Nanobody mutations against a bacterial UspA domain-containing protein

Target, a bacterial UspA domain-containing protein: MKSLNKILLNLDAAVESQHALDFAVFLAKNCSATIIAVNIVNKNVVTNLARFSDNSIAEIEVELEENGWRYLYDAEEKAKSQEARIVIIQEYGYPEQALPKLAAEYKVDMIIIGQNPQIRKDVVQGKIAEQLIEHAPCAVLVVN

Starting nanobody, numbered sequentially along the chain: EVQLVESGGGLVQAGGSLRLSCVASGITLDDSIFAWYRQPPGNERDWVATIFHGFPLYADSVKGRFTVSRDNAKNTLYLQMNSLEPEDTATYYCWDEYNGIWGQGTLVTVSS

Structure prediction before any mutation:
Amino acid sequence: MKSLNKILLNLDAAVESQHALDFAVFLAKNCSATIIAVNIVNKNVVTNLARFSDNSIAEIEVELEENGWRYLYDAEEKAKSQEARIVIIQEYGYPEQALPKLAAEYKVDMIIIGQNPQIRKDVVQGKIAEQLIEHAPCAVLVVN
Amino acid sequence: EVQLVESGGGLVQAGGSLRLSCVASGITLDDSIFAWYRQPPGNERDWVATIFHGFPLYADSVKGRFTVSRDNAKNTLYLQMNSLEPEDTATYYCWDEYNGIWGQGTLVTVSS
């Protein structure tokens, strides 16, 4: 049986992301694994928010960066309070591309993501789990 | 059959708070970009806030006072309005980009 040593956790603004964090902390503690928690400043989200607000792309990127670090720091606090090892990082790009690349780079054993089970599969965010299954170099756990 | 229904408007004194609700049916909150707009009496509709996949943005005039949040279980978008000023008096509308649909609006009146 293969050991679970490294978990790549995707953290974003989705409510399900908090459920995914809880599960990642549970696994990390019980398996003595390290969580690599990543927040990806999603370029699709930036572009769409810019189309439907008065803010510039630069202003939106700053907002998403700041919110992303808030999620990462909260995750770090929770993991450390439960004695689970965690490393936090932020990336720019597209989750469906960035997550497989990070998983390969860090040689993780599992990717964990949260996803709303009611999301339409014909919108970009609804396709992320399927794309990870096709391209990830490791197991993928989807938490709803 | 997509619908957006706003509620929670009313009369409030300056410095007060209100929470507006937008209940969506026929669409989930993660399917679309959602926004709050407001139309002051005798004026054009102004952008207030936008949210996409949990990432909120705010107009400068409301930043720090208003907060957008959501409850996926209730399929409801919220606008928490604190430190209200008479200039916030308007009909508030919820908008869904995917279908191009507005709610009917809810009136907020802030008295001095």

All structures and binding outcomes here were computed, and none was checked by experiment.

1. The candidate with Ile33→Thr, Phe55→Val and Tyr98→Phe scored below the starting design, the first baseline. It could not be placed reliably on the target. Ile33 had rested against target Asn48 and Phe52, and Phe55 against target Ala13 and Leu64. Tyr98 had hydrogen-bonded to target Arg120, which phenylalanine's side chain cannot do.

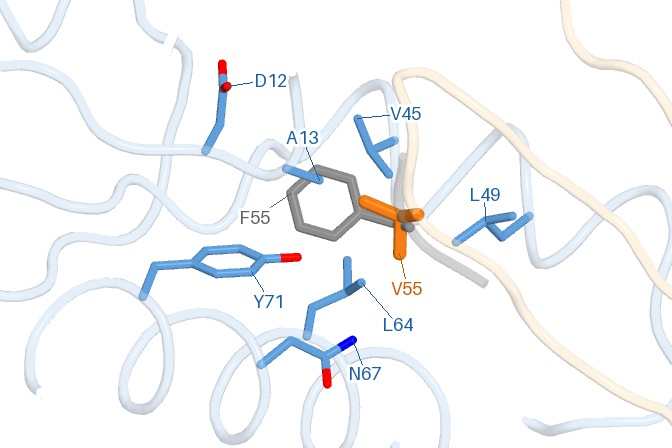
Phe55→Val near target Ala13 and Leu64, with the old side chain gray, the new one orange and target residues blue. These views use one predicted model apiece and draw its polar contacts as dashes; only those that persist from model to model count as bonds in the text.

2. With Asp30→Ser and Asp31→Gly, predicted affinity fell. These CDR1 aspartates had hydrogen-bonded to target Asn116 and the Arg120 backbone, respectively. Removing Asp30 took a negative charge away from target Glu16, yet no dependable binding mode emerged.

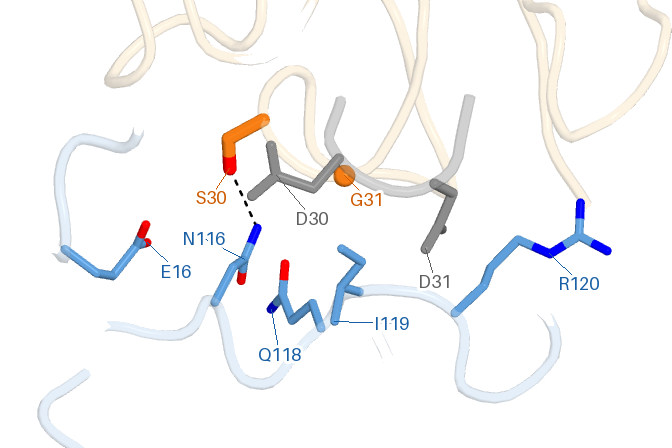
Asp30→Ser and Asp31→Gly with target Glu16, Asn116 and Arg120.

3. Phe52→Tyr, Leu57→Phe and His53→Gly were together disfavored by the calculation. In CDR2, the binder's Phe52 and Leu57 had both met target Leu49, while His53 had hydrogen-bonded to target Gln125. The new placement was too uncertain to single out a cause.

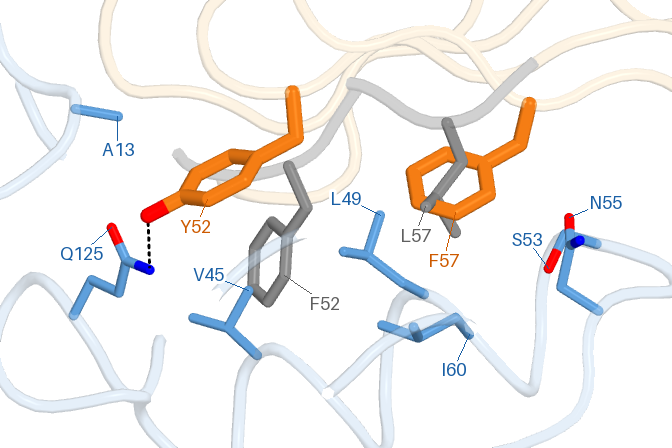
Leu57→Phe and Phe52→Tyr with target Val45, Leu49 and Ile60.

4. Asp31→Gly, Thr50→Ile and Phe52→Tyr scored above the baseline and were carried forward. Tyr52 kept the ring's contacts with target Val45, Asn48 and Leu49 and added hydrogen bonds to Asn44 and Gln125. Ile50 traded a hydrogen bond to the target backbone for nonpolar contact with target Leu49 and Phe52. Gly31 gave up the bond to target Arg120, but binder Ser32 gained one. Two of these mutations had appeared in losing candidates, so their partners probably mattered.

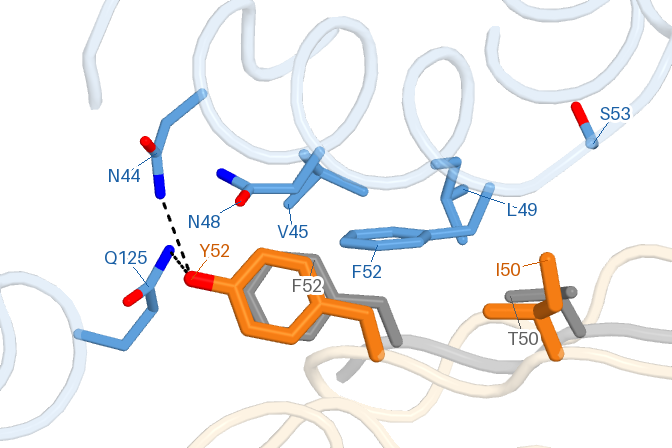
Phe52→Tyr and Thr50→Ile with target Asn44, Leu49, Phe52 and Gln125.

5. Asp30→Ser, Phe55→Val and Pro56→Thr raised predicted affinity, giving a new baseline with a shifted pose. Ser30 lost the aspartate's hydrogen bonds but also its likely repulsion with target Glu16. The smaller Val55 still lay along target Glu63, Leu64 and Asn67, and binder Tyr52 now reached Leu64. Position 56 made no lasting contact before or after, so any effect there was presumably indirect.

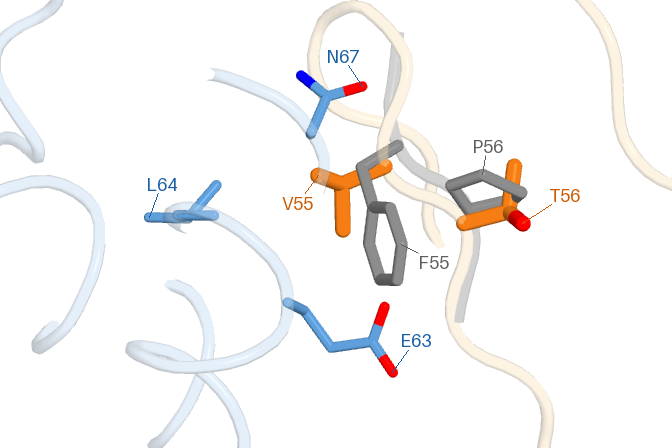
Phe55→Val and Pro56→Thr with target Glu63, Leu64 and Asn67, the old binder superimposed on the new pose.

6. Thr28→Asp, Gly31→Met and Tyr98→Phe made a candidate far less likely to bind, by the model. Thr28 and Gly31 had only grazed the target, while Tyr98 in CDR3 had lain against target Ile119 and Val123. Added charge or bulk in CDR1 may have interfered, but no reliable pose was available to show it.

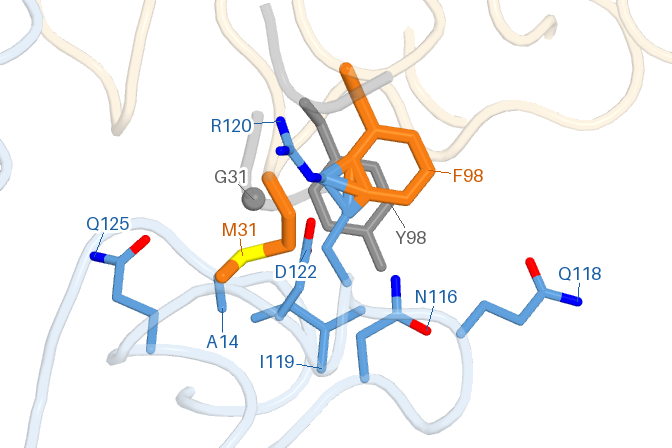
Tyr98→Phe and Gly31→Met with target Gln118, Ile119 and Gln125.

7. Predicted affinity dropped sharply with Ile33→Phe and Glu97→Ser. Phe33 kept contact with target Leu49 and Phe52 and added Asn48, but the short Ser97 no longer reached target Phe52. Binder Gly54 also lost its backbone hydrogen bond to target Tyr71. The larger ring apparently did not make up for these losses, and may have contributed to them.

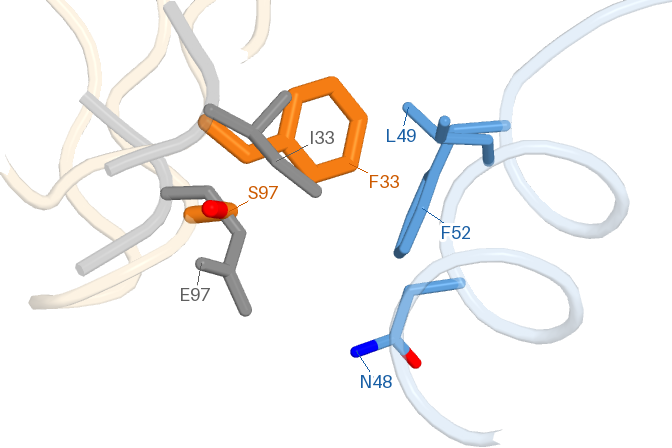
Ile33→Phe and Glu97→Ser with target Asn48, Leu49 and Phe52.

8. The combination of Ser30→Thr, Tyr52→Arg and Trp95→Ile was far inferior by the score. Its position on the target was unresolved. Tyr52 had covered target Val45, Leu49 and Leu64, an unpromising home for a charge, and Trp95 had offered target Phe52 a broad aromatic surface that isoleucine lacks.

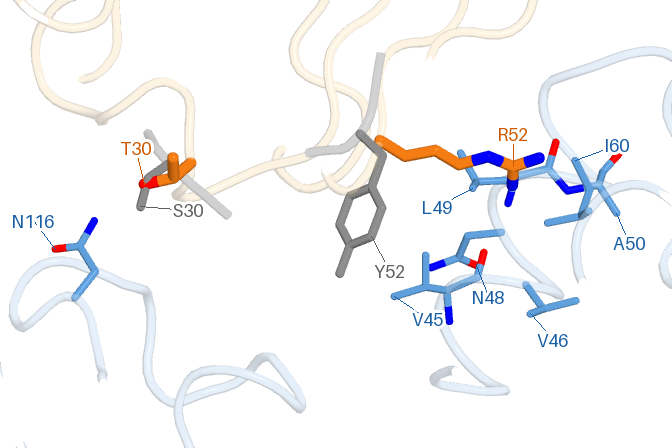
Tyr52→Arg and Ser30→Thr with target Val45, Leu49 and Asn116, the variant overlaid on the earlier pose.

9. Tyr52→Gly, Val55→Tyr and Leu57→Lys scored far below the baseline. The mutations removed the ring from the target's hydrophobic patch, added bulk beside target Glu63, Leu64 and Asn67, and put a charge where leucine had met target Ile60. Any of these could explain why no convincing complex was predicted.

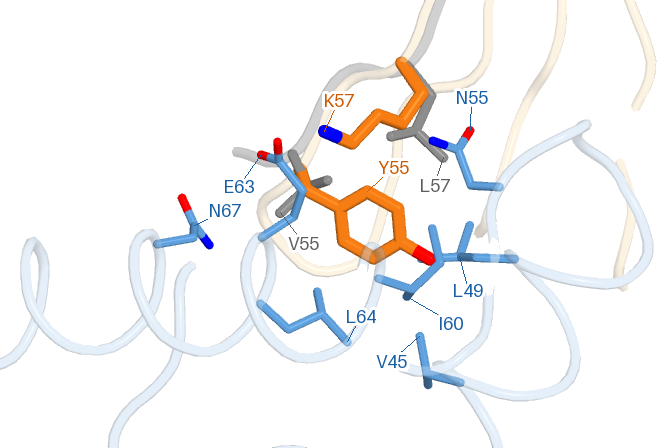
Val55→Tyr and Leu57→Lys with target Ile60, Glu63 and Leu64, the variant overlaid on the earlier pose.

10. The calculation strongly disfavored Ser30→Thr, Ile50→Glu and Glu97→Ser. Ile50 and Glu97 had both touched target Phe52, so one neighbor of that ring became charged and another was shortened. Poorer enclosure of the ring is a plausible cause, although the pose was indeterminate.

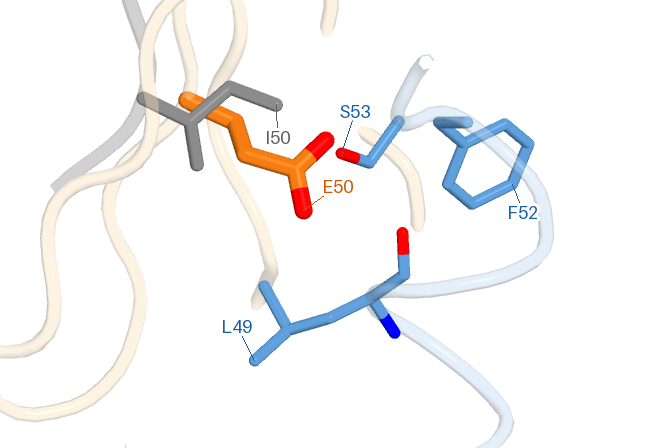
Ile50→Glu with target Leu49, Phe52 and Ser53.

11. With Ile27→Leu, Ile33→Val and Tyr98→His, predicted affinity fell steeply. The binder shifted, and His98 left target Ile119 and Val123 to hydrogen-bond with Arg120. Val33 lost target Leu49, binder Tyr52 lost both Leu49 and Leu64, and Leu27 had no stable partner. Binder Asp46 also approached the like charge of target Asp54. The new hydrogen bond seemed a poor exchange for so much hydrophobic contact.

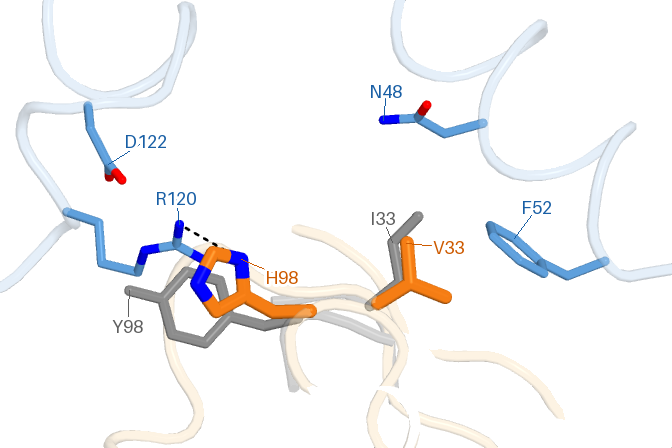
Tyr98→His and Ile33→Val with target Phe52 and Arg120, the old binder superimposed on the new pose.

12. Ile33→Thr with Val55→Ile was much less likely to bind, by the model, and had no trustworthy pose. Threonine brought a hydroxyl to a site facing target Leu49 and Phe52, while isoleucine added a carbon beside target Leu64. Every replacement of Ile33 so far had scored lower, though none was made alone.

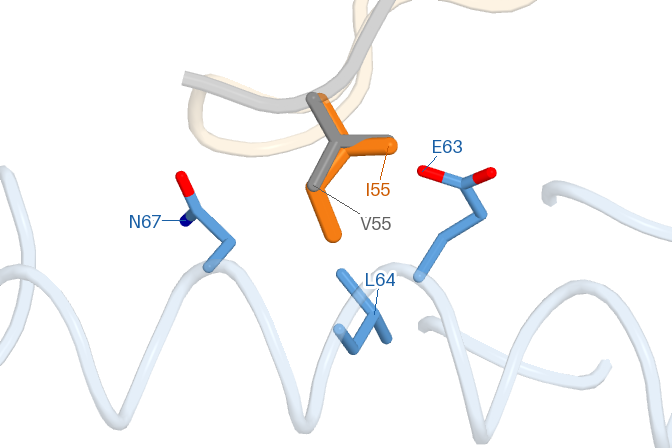
Val55→Ile with target Glu63, Leu64 and Asn67, the variant overlaid on the earlier pose.

13. Trp95→Tyr and Glu97→Gln scored well below the baseline. Both original CDR3 residues had leaned on target Phe52. The mutations were conservative, a smaller ring and a neutral amide, yet the binder could no longer be positioned with confidence, suggesting that this corner tolerated little change.

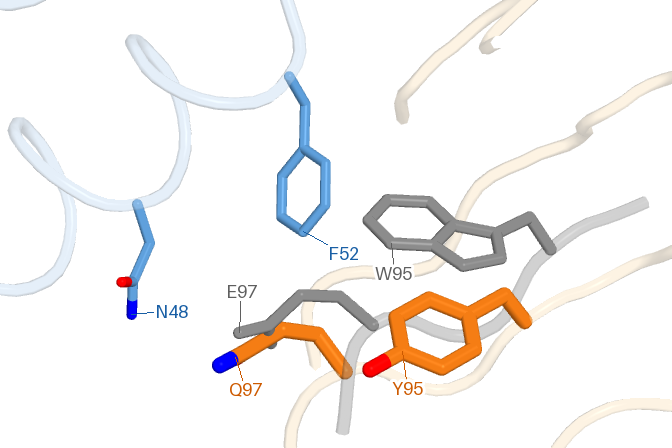
Glu97→Gln and Trp95→Tyr with target Asn48 and Phe52.

14. The candidate carrying Ile27→Gln, Thr28→Ser and Tyr52→Ile was heavily disfavored by the calculation. Its pose was uncertain. The first two positions had only brushed the target near Gln118, making Tyr52 the likelier cause. Isoleucine is hydrophobic but may be too short to span target Val45, Leu49 and Leu64.

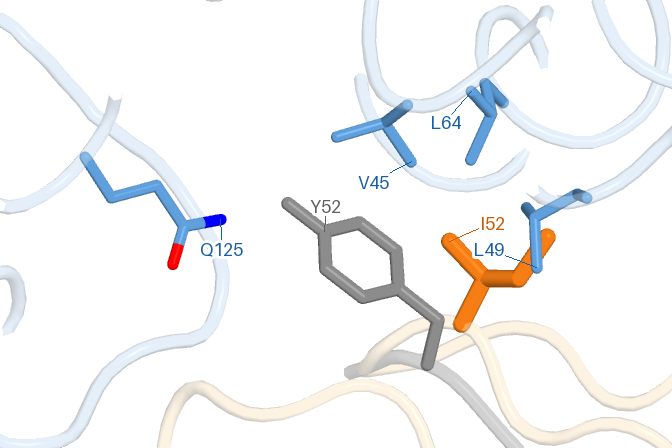
Tyr52→Ile with target Val45, Leu49 and Leu64, the variant overlaid on the earlier pose.

15. Gly31→Asp, Tyr52→Phe and Tyr98→Arg lowered predicted affinity greatly, leaving no well-defined complex. The first two restored starting residues, which may no longer have suited the shifted pose. The third placed a positive charge where tyrosine had met target Ile119 and Val123, near Arg120. The role of the lost Tyr52 hydroxyl could not be separated from these effects.

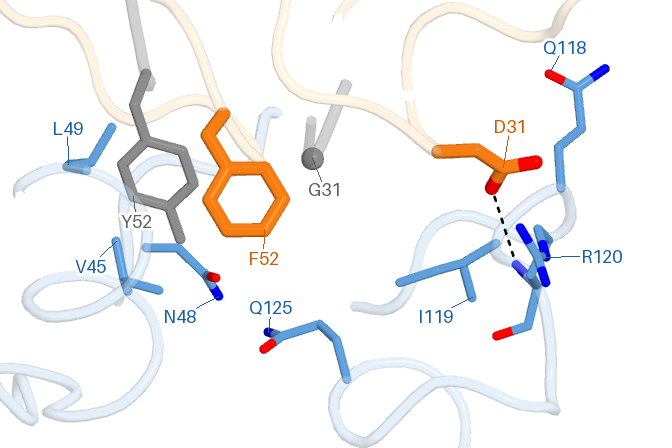
Tyr52→Phe and Gly31→Asp with target Val45, Leu49 and Arg120.

16. His53→Gly and Tyr98→Leu scored far above the baseline and replaced it. Leu98 kept target Ile119 and Val123 and added Gln125, consistent with an aliphatic side chain suiting that surface. Gly53 gave up the histidine's contacts with target Asp12 and Ala13, perhaps letting its neighbors settle: binder Tyr52 gained target Ala13, Leu57 gained target Leu49, and Ser30 gained target Val15. Gly53 had also appeared in candidate 3, and neither mutation can take sole credit.

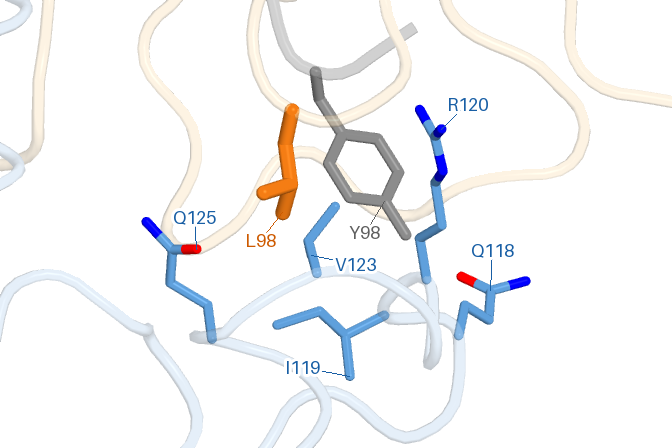
Tyr98→Leu with target Ile119, Val123 and Gln125.

17. Tyr52→Ser and Glu97→Gln proved far inferior by the score. Of the tyrosine's target partners, Ala13, Val45, Leu49 and Leu64, serine retained only Leu49. Gln97 still touched target Phe52 but lost the hydrogen bond to Asn48. The pose moved, and binder Thr28 and Ser30 lost hydrogen bonds to target Gln118 and Val15, suggesting that central contacts helped hold CDR1 in place.

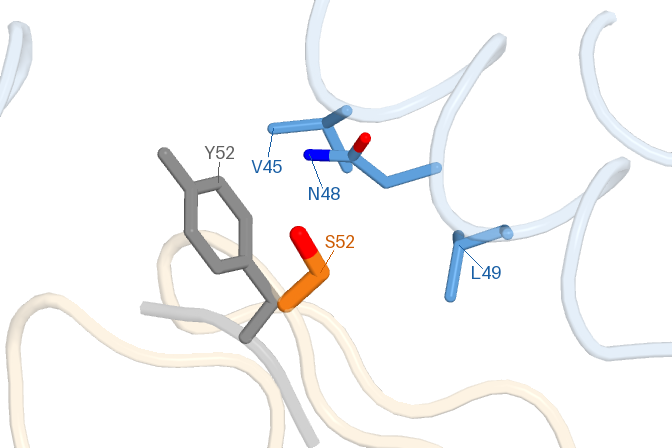
Tyr52→Ser with target Val45, Asn48 and Leu49, the old binder superimposed on the new pose.

18. Predicted affinity fell with Ser30→Asp, Leu57→Phe and Glu97→Asp. Ser30 had hydrogen-bonded to target Glu16 and the Val15 backbone, whereas aspartate lost both bonds and set a like charge beside Glu16. Phe57 touched more of the target, adding Asn55 and Glu63, but binder Tyr52 lost target Leu49. Asp97 preserved the glutamate's contacts, making it the least obvious cause.

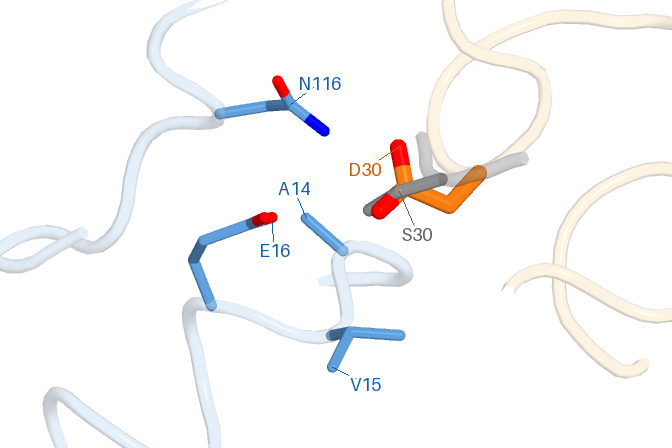
Ser30→Asp with target Ala14, Val15 and Glu16.

Candidate 16 was the best overall, scoring far above the start with a confidently predicted interface. It carried Asp30→Ser, Asp31→Gly, Thr50→Ile, Phe52→Tyr, His53→Gly, Phe55→Val, Pro56→Thr and Tyr98→Leu.

Final nanobody: EVQLVESGGGLVQAGGSLRLSCVASGITLSGSIFAWYRQPPGNERDWVAIIYGGVTLYADSVKGRFTVSRDNAKNTLYLQMNSLEPEDTATYYCWDELNGIWGQGTLVTVSS

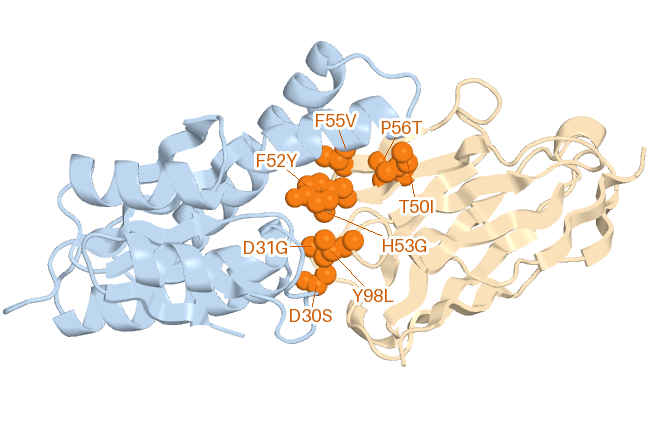
The final complex, with the target pale blue, the binder pale orange and side chains that differ from the start as orange spheres.

The predictions favored a binder that covered the target's hydrophobic helical surface, with the caveat that mutations were always tested in groups. Binder Tyr52 spanned target Ala13, Val45, Leu49 and Leu64, flanked by a tiny Gly53 and the aliphatic Val55 and Leu57. Binder Ile33, Ile50, Trp95 and Glu97 surrounded target Phe52, and Leu98 met target Ile119 and Val123. At the edges, the favored design made hydrogen bonds from Ser30 to target Val15 and Glu16, Thr28 to Asn116 and Gln118, Trp47 to Asp54, the Gly54 backbone to Asn67, and Glu97 to Asn48.

The calculations argued against an acid beside target Glu16, against new charges at binder positions 50, 52, 57 and 98, and against replacing Tyr52 or disturbing the residues around target Phe52. Larger side chains at binder positions 33 and 57 added contacts but came with lower scores, so the predictions appeared to favor close fit over bulk.